Engineer: This site on Ubiquitin-related modifier 1 homolog puts hydrophobic strand residues beside an acidic loop, so a binder must cover a greasy surface while accommodating charge.

The target is: MGSKETPDLKIILEFGAGAELLFGNIKKRQLSLNGAQKWTIAELLKWMHANILTERAELFIQGDTVRPGILVLINDTDWELLGELEYELQPNDNVLFISTLHGG

The starting nanobody is: QVKLEESGGGLVQAGRSLRLSCAASEHISSLFIMGWFRQAPGKERESVAVIRSKNGSTSYADSVKGRFTISRDNAKKTLYLQMNSLKPEDTAVYYCAAIERGYDYIISWGQGTQVTVSS

Structure prediction before any mutation:
């Protein structure tokens, strides 16, 4: 009856202004994450790095967070207003990553 | 791509108010999101307030809640930040930003306006 009875956590990832280039040019994708696990943005970034980041990881990730110049919006709100890495994902959240640095 | 121009910064005493303006080159009702950010000396730029075009809903950093109000005037293509009860900690360059959503997402930044709050 444990984790297999918990529905997956479904969220939407979006990428813009060139960030999609680091993810196979896919601008929008739905994820189904293990619902028995707590998912913060920190855990999402680790998952993305391991599972969908296709090239040039240094242009997206710096240490345990996004590279400076990546804007992160959760449901149209800057993640800095919601707790950044510690924000706990909710069903149907939209997480948008936008590159603000041209050429990089 | 929208062009943004901030104004209204200056030197003010703690406890006083300032109102920042951000003139946009496009109708702001067609922009996806607008917001105010700030960068203090030696610190990274941080989000201050956001307003969503869809429903006008707003979000604020904890450090400014109850003191700052983001608003817009669609007819004037202008975004505002009313800053009340200013503190020295609010000293920063304030930037207006807009996100357009069309074929792709595009973020635009203004040049910034300095706000200095003296004790």
């Amino acid at each position: 009856m444990g984790s297999k009875e918990t529905p997956d956590l479904k969220i939407i990832l979006e990428f813009g202004a060139g960030a999609e280039l680091l993810f196979g040019n896919i601008k929008k994708r739905q994820l189904s994450l293990n619902g028995a696990q707590k998912w913060t943005i920190a855990e999402l970034l680790k998952w993305m790095h391991a599972n969908i980041l296709t090239e040039r990881a240094e242009l997206f990730i710096q240490g345990d967070t996004v590279r400076p110049g990546i804007l992160v919006l959760i449901n149209d709100t800057d993640w800095e207003l919601l707790g950044e890495l510690e924000y706990e994902l909710q069903p149907n959240d939209n997480v948008l990553f936008i590159s603000t640095l041209h050429g990089g | 791509q929208v062009k943004l121009e901030e104004s209204g910064g200056g030197l003010v005493q703690a406890g006083r108010s300032l109102r920042l303006s951000c003139a946009a080159s496009e109708h702001i009702s067609s922009l996806f999101i607008m917001g105010w950010f700030r960068q203090a000396p030696g610190k990274e730029r941080e989000s201050v307030a956001v307003i969503r075009s869809k429903n006008g809903s707003t979000s604020y950093a904890d450090s400014v809640k109850g003191r700052f109000t983001i608003s817009r005037d669609n007819a004037k293509k202008t975004l505002y930040l009313q800053m009340n009860s200013l503190k020295p900690e609010d000293t920063a360059v304030y930037y207006c930003a807009a996100i357009e959503r069309g074929y792709d997402y595009i973020i635009s930044w203004g040049q910034g306006t300095q706000v200095t709050v003296s004790s």

Analyst: All structures and outcomes here are computed, with no confirmation by experiment. Numbering is sequential along each chain, not by an antibody scheme. Each design is compared with its parent, the best so far.

Engineer: What about Ile33 to Leu in CDR1, with Asp104 to Ser and Ile107 to Leu in CDR3?

Analyst: A predicted loss. In the parent, Ile33 meets target Asp76, Asp104 hydrogen-bonds to the target's Ala17 backbone, and Ile107 covers target Leu71, Ile98 and Thr100. The design has no reliable placement, and no single replacement can be blamed.

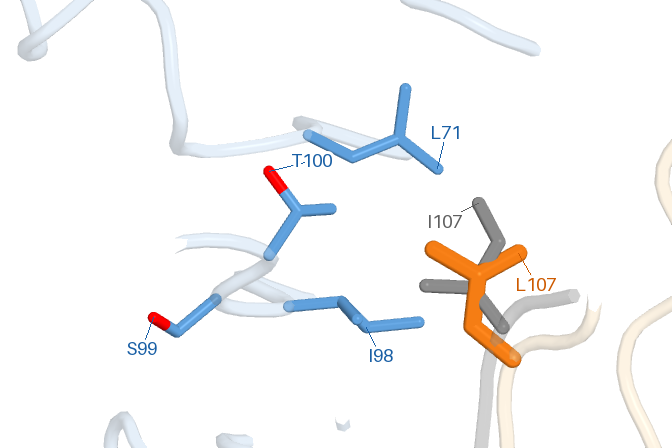
Ile107 to Leu, with the old side chain gray, the new one orange, and target Leu71, Ile98 and Thr100 blue. Here and below, any dashes link polar atoms that lie close in one sampled model; the text counts only contacts that most of the models share.

Engineer: Ser59 to Gly in CDR2, with Tyr103 to Phe in CDR3?

Analyst: The pair gives a predicted loss. Ser59 only grazes target Thr77 and Leu81, and Tyr103 target Lys27. Such faint contacts don't explain the result.

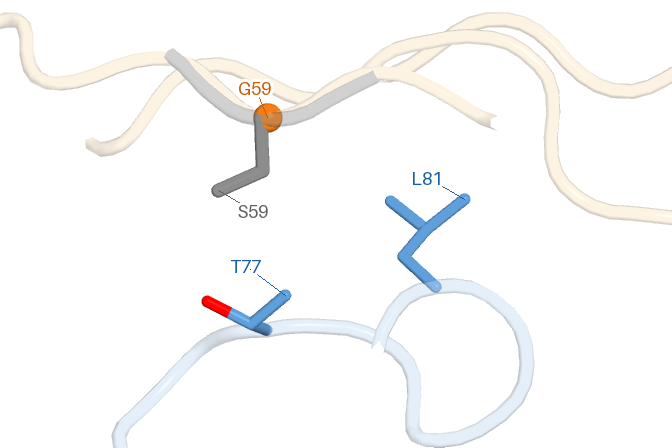
Ser59 to Gly, overlaid on the parent's pose, near target Thr77 and Leu81.

Engineer: Tyr105 to Ser in CDR3?

Analyst: A loss is predicted, with an uncertain pose. The tyrosine hydrogen-bonds to target Glu14 and lies against Gly16, Leu96 and Ile98 on the target's strands. Serine is probably too small to cover them.

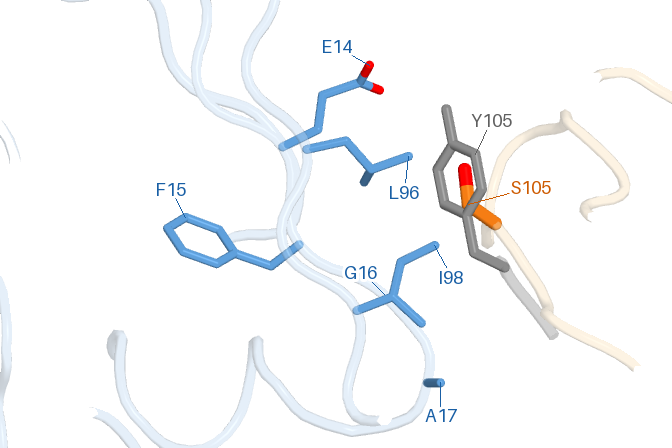
Tyr105 to Ser beside target Glu14, Gly16, Leu96 and Ile98.

Engineer: Val50 to Leu in CDR2?

Analyst: A predicted gain, making this the parent. The pose shifts, and the side chain trades target Leu81 for Leu71. Binder Phe32, Ile33 and Phe37 pick up target Leu96, Leu73 and Thr100 respectively, while binder Ser47 loses its hydrogen bond to target Glu80. The longer side chain may seat the nanobody better on the hydrophobic strands.

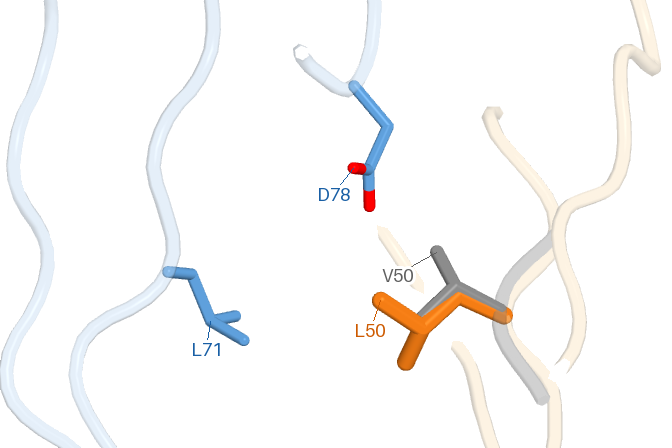
Val50 to Leu, with the old binder overlaid on the new pose, near target Leu71 and Asp78.

Engineer: Lys54 to Ser, also in CDR2?

Analyst: That brings a predicted loss. Lysine brushes target Asp76, whereas serine makes no lasting contact. Its positive charge may help near the acidic loop.

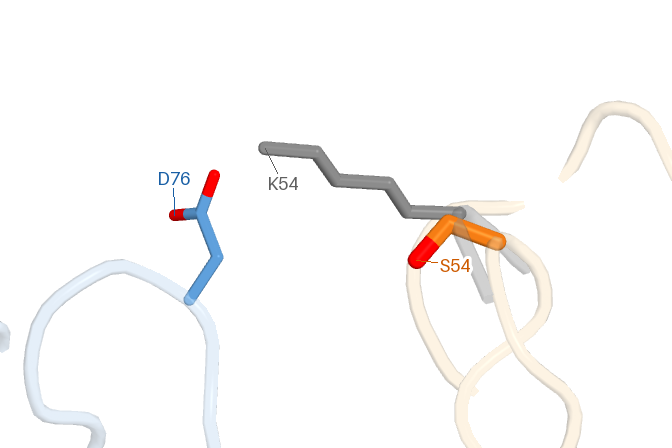
Lys54 to Ser near target Asp76.

Engineer: Ile33 to Leu and Leu50 back to Val, plus Ser57 to Leu in CDR2?

Analyst: A large predicted loss, with no dependable pose. The parent's Ile33 and Leu50 rest on target Leu73 and Leu71, and its Ser57 skims target Leu81. Undoing the earlier gain plausibly contributes, but that replacement isn't isolated here.

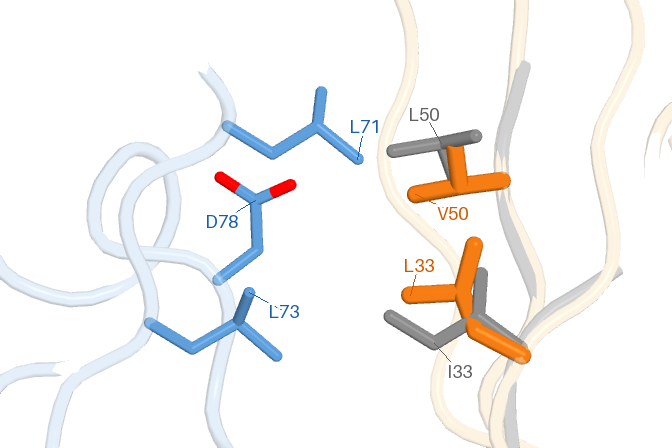
Leu50 to Val and Ile33 to Leu, overlaid on the parent's pose, near target Leu71, Leu73 and Asp78.

Engineer: Tyr103 to Asp?

Analyst: The prediction is essentially unchanged, and the parent stays. Tyrosine hardly reaches target Lys27 and aspartate holds no contact, so the ring seems dispensable.

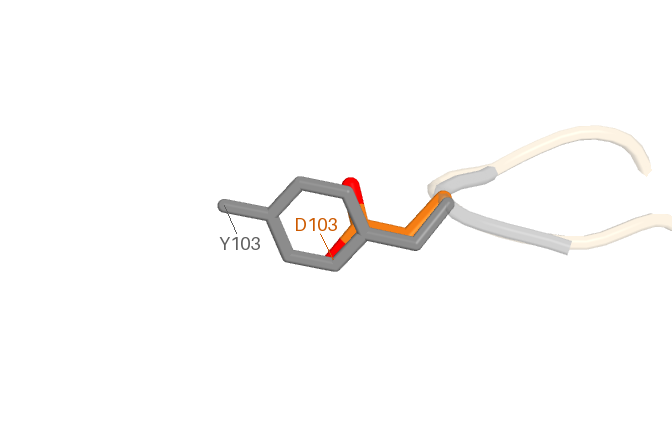
Tyr103 to Asp, with no target residue close enough to draw.

Engineer: Arg101 to Asn and Ile107 to Arg, both in CDR3?

Analyst: The predicted loss is large. In the parent, Arg101 forms a salt bridge with target Asp76, and Ile107 touches target Ala17 and Thr100. The new pose is unresolved. Removing the bridge or forcing a long, charged side chain into that packing could each hurt.

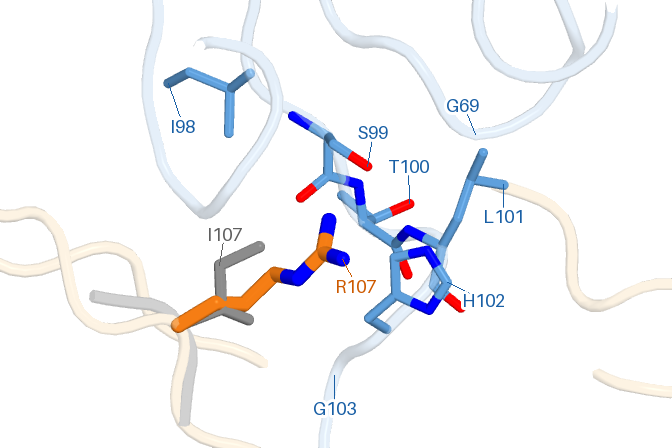
Ile107 to Arg, overlaid on the parent's pose, near target Ile98, Thr100 and His102.

Engineer: Ile33 to Trp?

Analyst: This alone causes a large predicted loss. Isoleucine sits against target Leu73, and the tryptophan design finds no convincing placement, suggesting too little room for its rings.

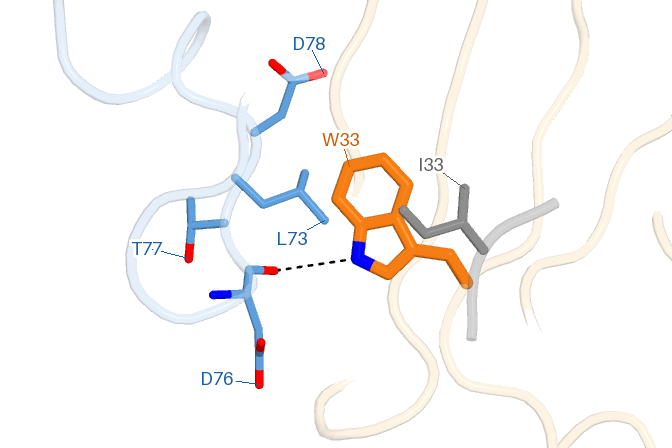
Ile33 to Trp beside target Leu73, Asp76, Thr77 and Asp78.

Engineer: Ser57 to Leu with Tyr103 to Asp?

Analyst: A gain is predicted, and both carry forward. Leu57 nestles against target Leu81, which serine only skimmed, while Asp103 stays out of contact. Binder Arg45 also gains target His102, and binder Ile107 gains target Ile98. Since Asp103 alone was neutral, the added hydrophobic packing of Leu57 is the likelier cause.

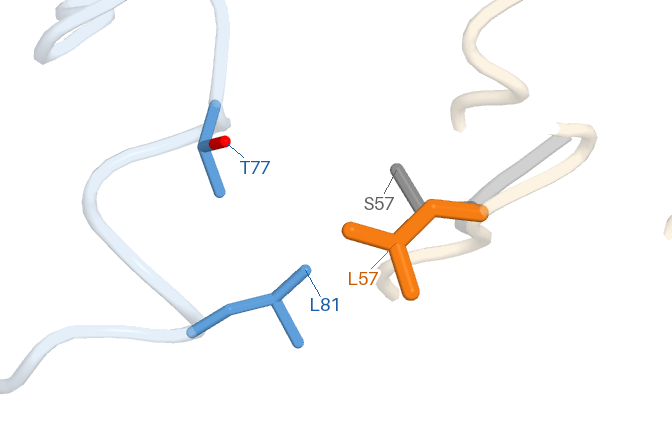
Ser57 to Leu beside target Thr77 and Leu81.

Engineer: Arg101 to Leu, Tyr105 to Asp and Ile107 to Pro?

Analyst: A large predicted loss, without a trustworthy pose. These remove the side chains that pair with target Asp76 and cover target Leu96, Ile98 and Thr100. Aspartate probably suits that surface poorly and proline may distort CDR3, but their effects can't be separated.

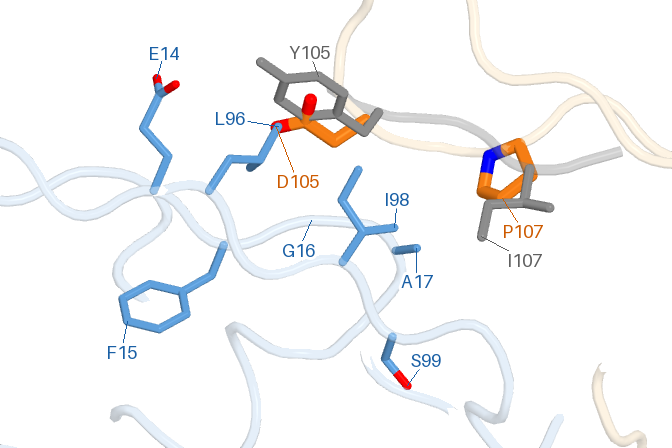
Tyr105 to Asp and Ile107 to Pro near target Glu14, Ala17, Leu96 and Ile98.

Engineer: Ser30 to Asn and Ile33 to Leu in CDR1, with Ile106 to Thr in CDR3?

Analyst: Together they yield a predicted gain and become the parent. Positions 30 and 106 have no stable contact before or after, and Leu33 only brushes target Leu71 and Leu73. Binder Phe32 gains target Leu73, and binder Asp104 gains target Lys27. The benefit may be indirect, and no replacement earns individual credit.

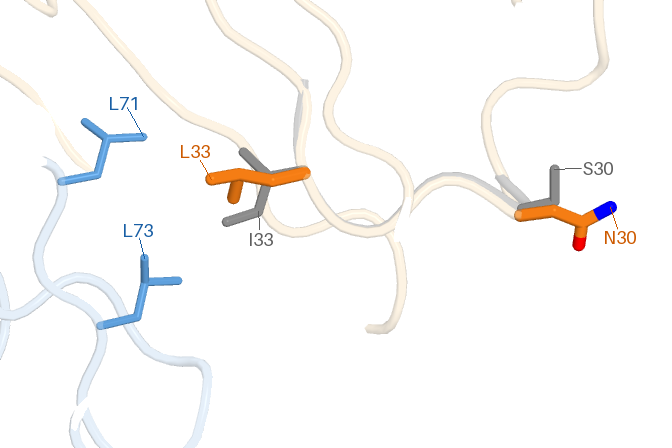
Ile33 to Leu and Ser30 to Asn, with target Leu71 and Leu73.

Engineer: Phe32 to Asn in CDR1, with Thr58 to Ile in CDR2?

Analyst: The result is a large predicted loss. Phe32 covers target Leu73, Asp76 and Leu96, and asparagine keeps none of this. Position 58 grazes target Leu81 either way. Binder Arg101 and Tyr105 also lose target Asp76 and Glu14 respectively. The missing ring is the likelier cause, though it isn't isolated.

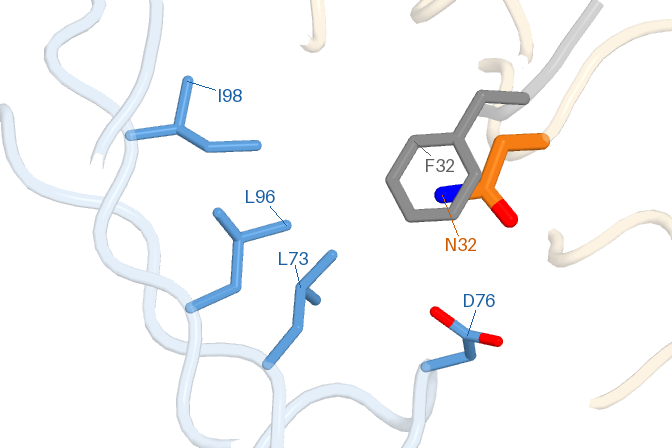
Phe32 to Asn beside target Leu73, Asp76, Leu96 and Ile98.

Engineer: Asn55 to Asp in CDR2?

Analyst: A predicted gain, so it is kept. Neither residue holds a target contact. Binder Arg52 exchanges a salt bridge with target Asp76 for a hydrogen bond to target Thr77, and some packing elsewhere disappears. The contacts don't explain the gain.

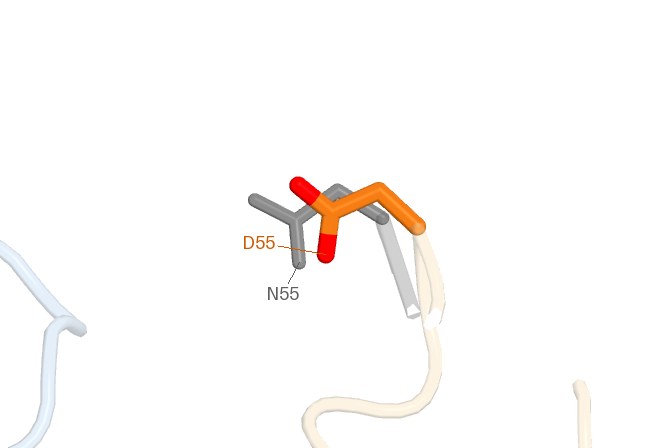
Asn55 to Asp, with no target residue near enough to show.

Engineer: Phe32 to Thr with Tyr105 to Phe?

Analyst: A large loss is predicted. Thr32 gives up target Asp76 and Leu96. Phe105 keeps target Leu96 and Ile98 but loses Gly16 and, lacking a hydroxyl, the hydrogen bond to target Glu14, which now pairs with binder Arg101. Either replacement could be responsible.

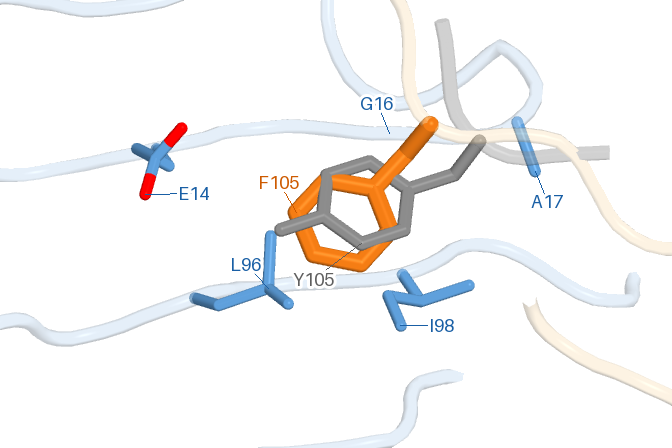
Tyr105 to Phe beside target Glu14, Gly16, Leu96 and Ile98.

Engineer: Asn30 to Ser, Leu50 to Val and Leu57 to Pro?

Analyst: They amount to a predicted loss. Position 30 remains out of contact. The parent's Leu50 now lies against target Asp78 and its Leu57 against target Leu81, while valine and proline hardly reach them. Shorter side chains probably loosen this side of the interface.

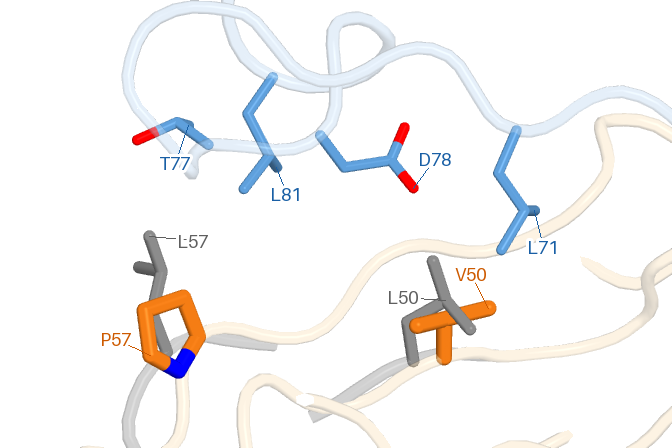
Leu50 to Val and Leu57 to Pro near target Leu71, Asp78 and Leu81.

Engineer: Arg101 to Lys?

Analyst: The prediction stays about level, so the parent is retained. Lysine drops the salt bridge to target Asp76, while binder Tyr105 trades target Glu14 for a backbone hydrogen bond with target Ala17. Neither lost interaction appears essential.

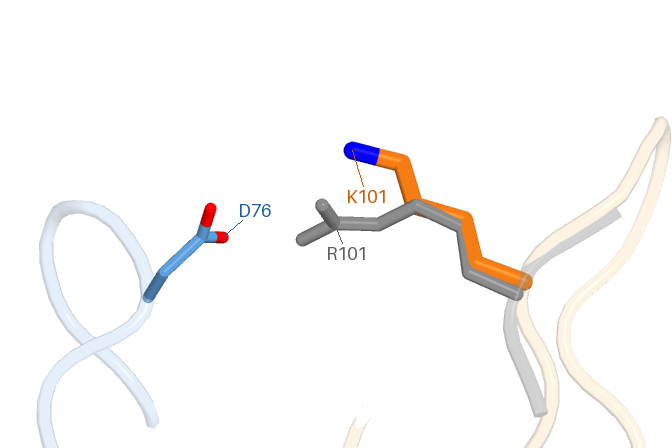
Arg101 to Lys near target Asp76.

Engineer: Which design is best overall?

Analyst: The one combining Ser30 to Asn, Ile33 to Leu, Val50 to Leu, Asn55 to Asp, Ser57 to Leu, Tyr103 to Asp and Ile106 to Thr. It shows a large predicted gain over the start, with a confidently modelled interface.

Its sequence is: QVKLEESGGGLVQAGRSLRLSCAASEHISNLFLMGWFRQAPGKERESVALIRSKDGLTSYADSVKGRFTISRDNAKKTLYLQMNSLKPEDTAVYYCAAIERGDDYTISWGQGTQVTVSS

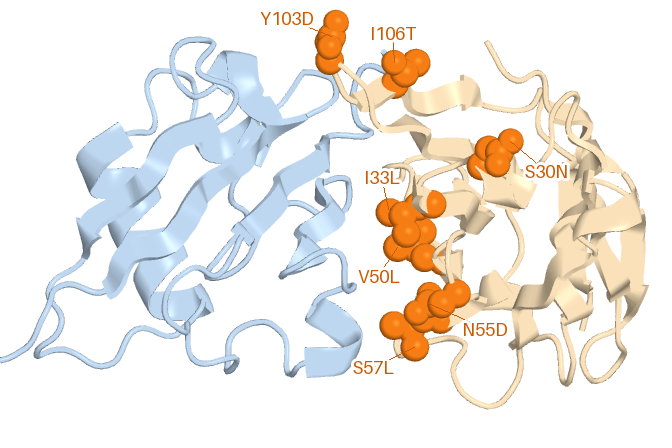
The final complex, with the target pale blue, the binder pale orange, and side chains that differ from the start as orange spheres.

Engineer: What does this target want from a binder?

Analyst: The predictions favor hydrophobic cover for its strands: aromatic rings at binder positions 32 and 105 around target Leu96, a medium aliphatic side chain at 33 against target Leu73, and isoleucine at 107 on target Ile98. In CDR2, they favor leucine's reach at 50 and 57, beside target Asp78 and Leu81.

Polar partners surround that core. Binder Arg52 hydrogen-bonds to the acidic loop, and binder Glu44, Lys65 and Asp104 pair with target Arg67, Glu80 and Lys27, though none is tested alone. Lysine is preferred to serine at binder position 54, while 101 accepts arginine or lysine.

The predictions disfavor tryptophan at 33 and serine at 105. On the less direct evidence of combined replacements, they also argue against small polar residues at 32, proline at 57, and arginine or proline at 107.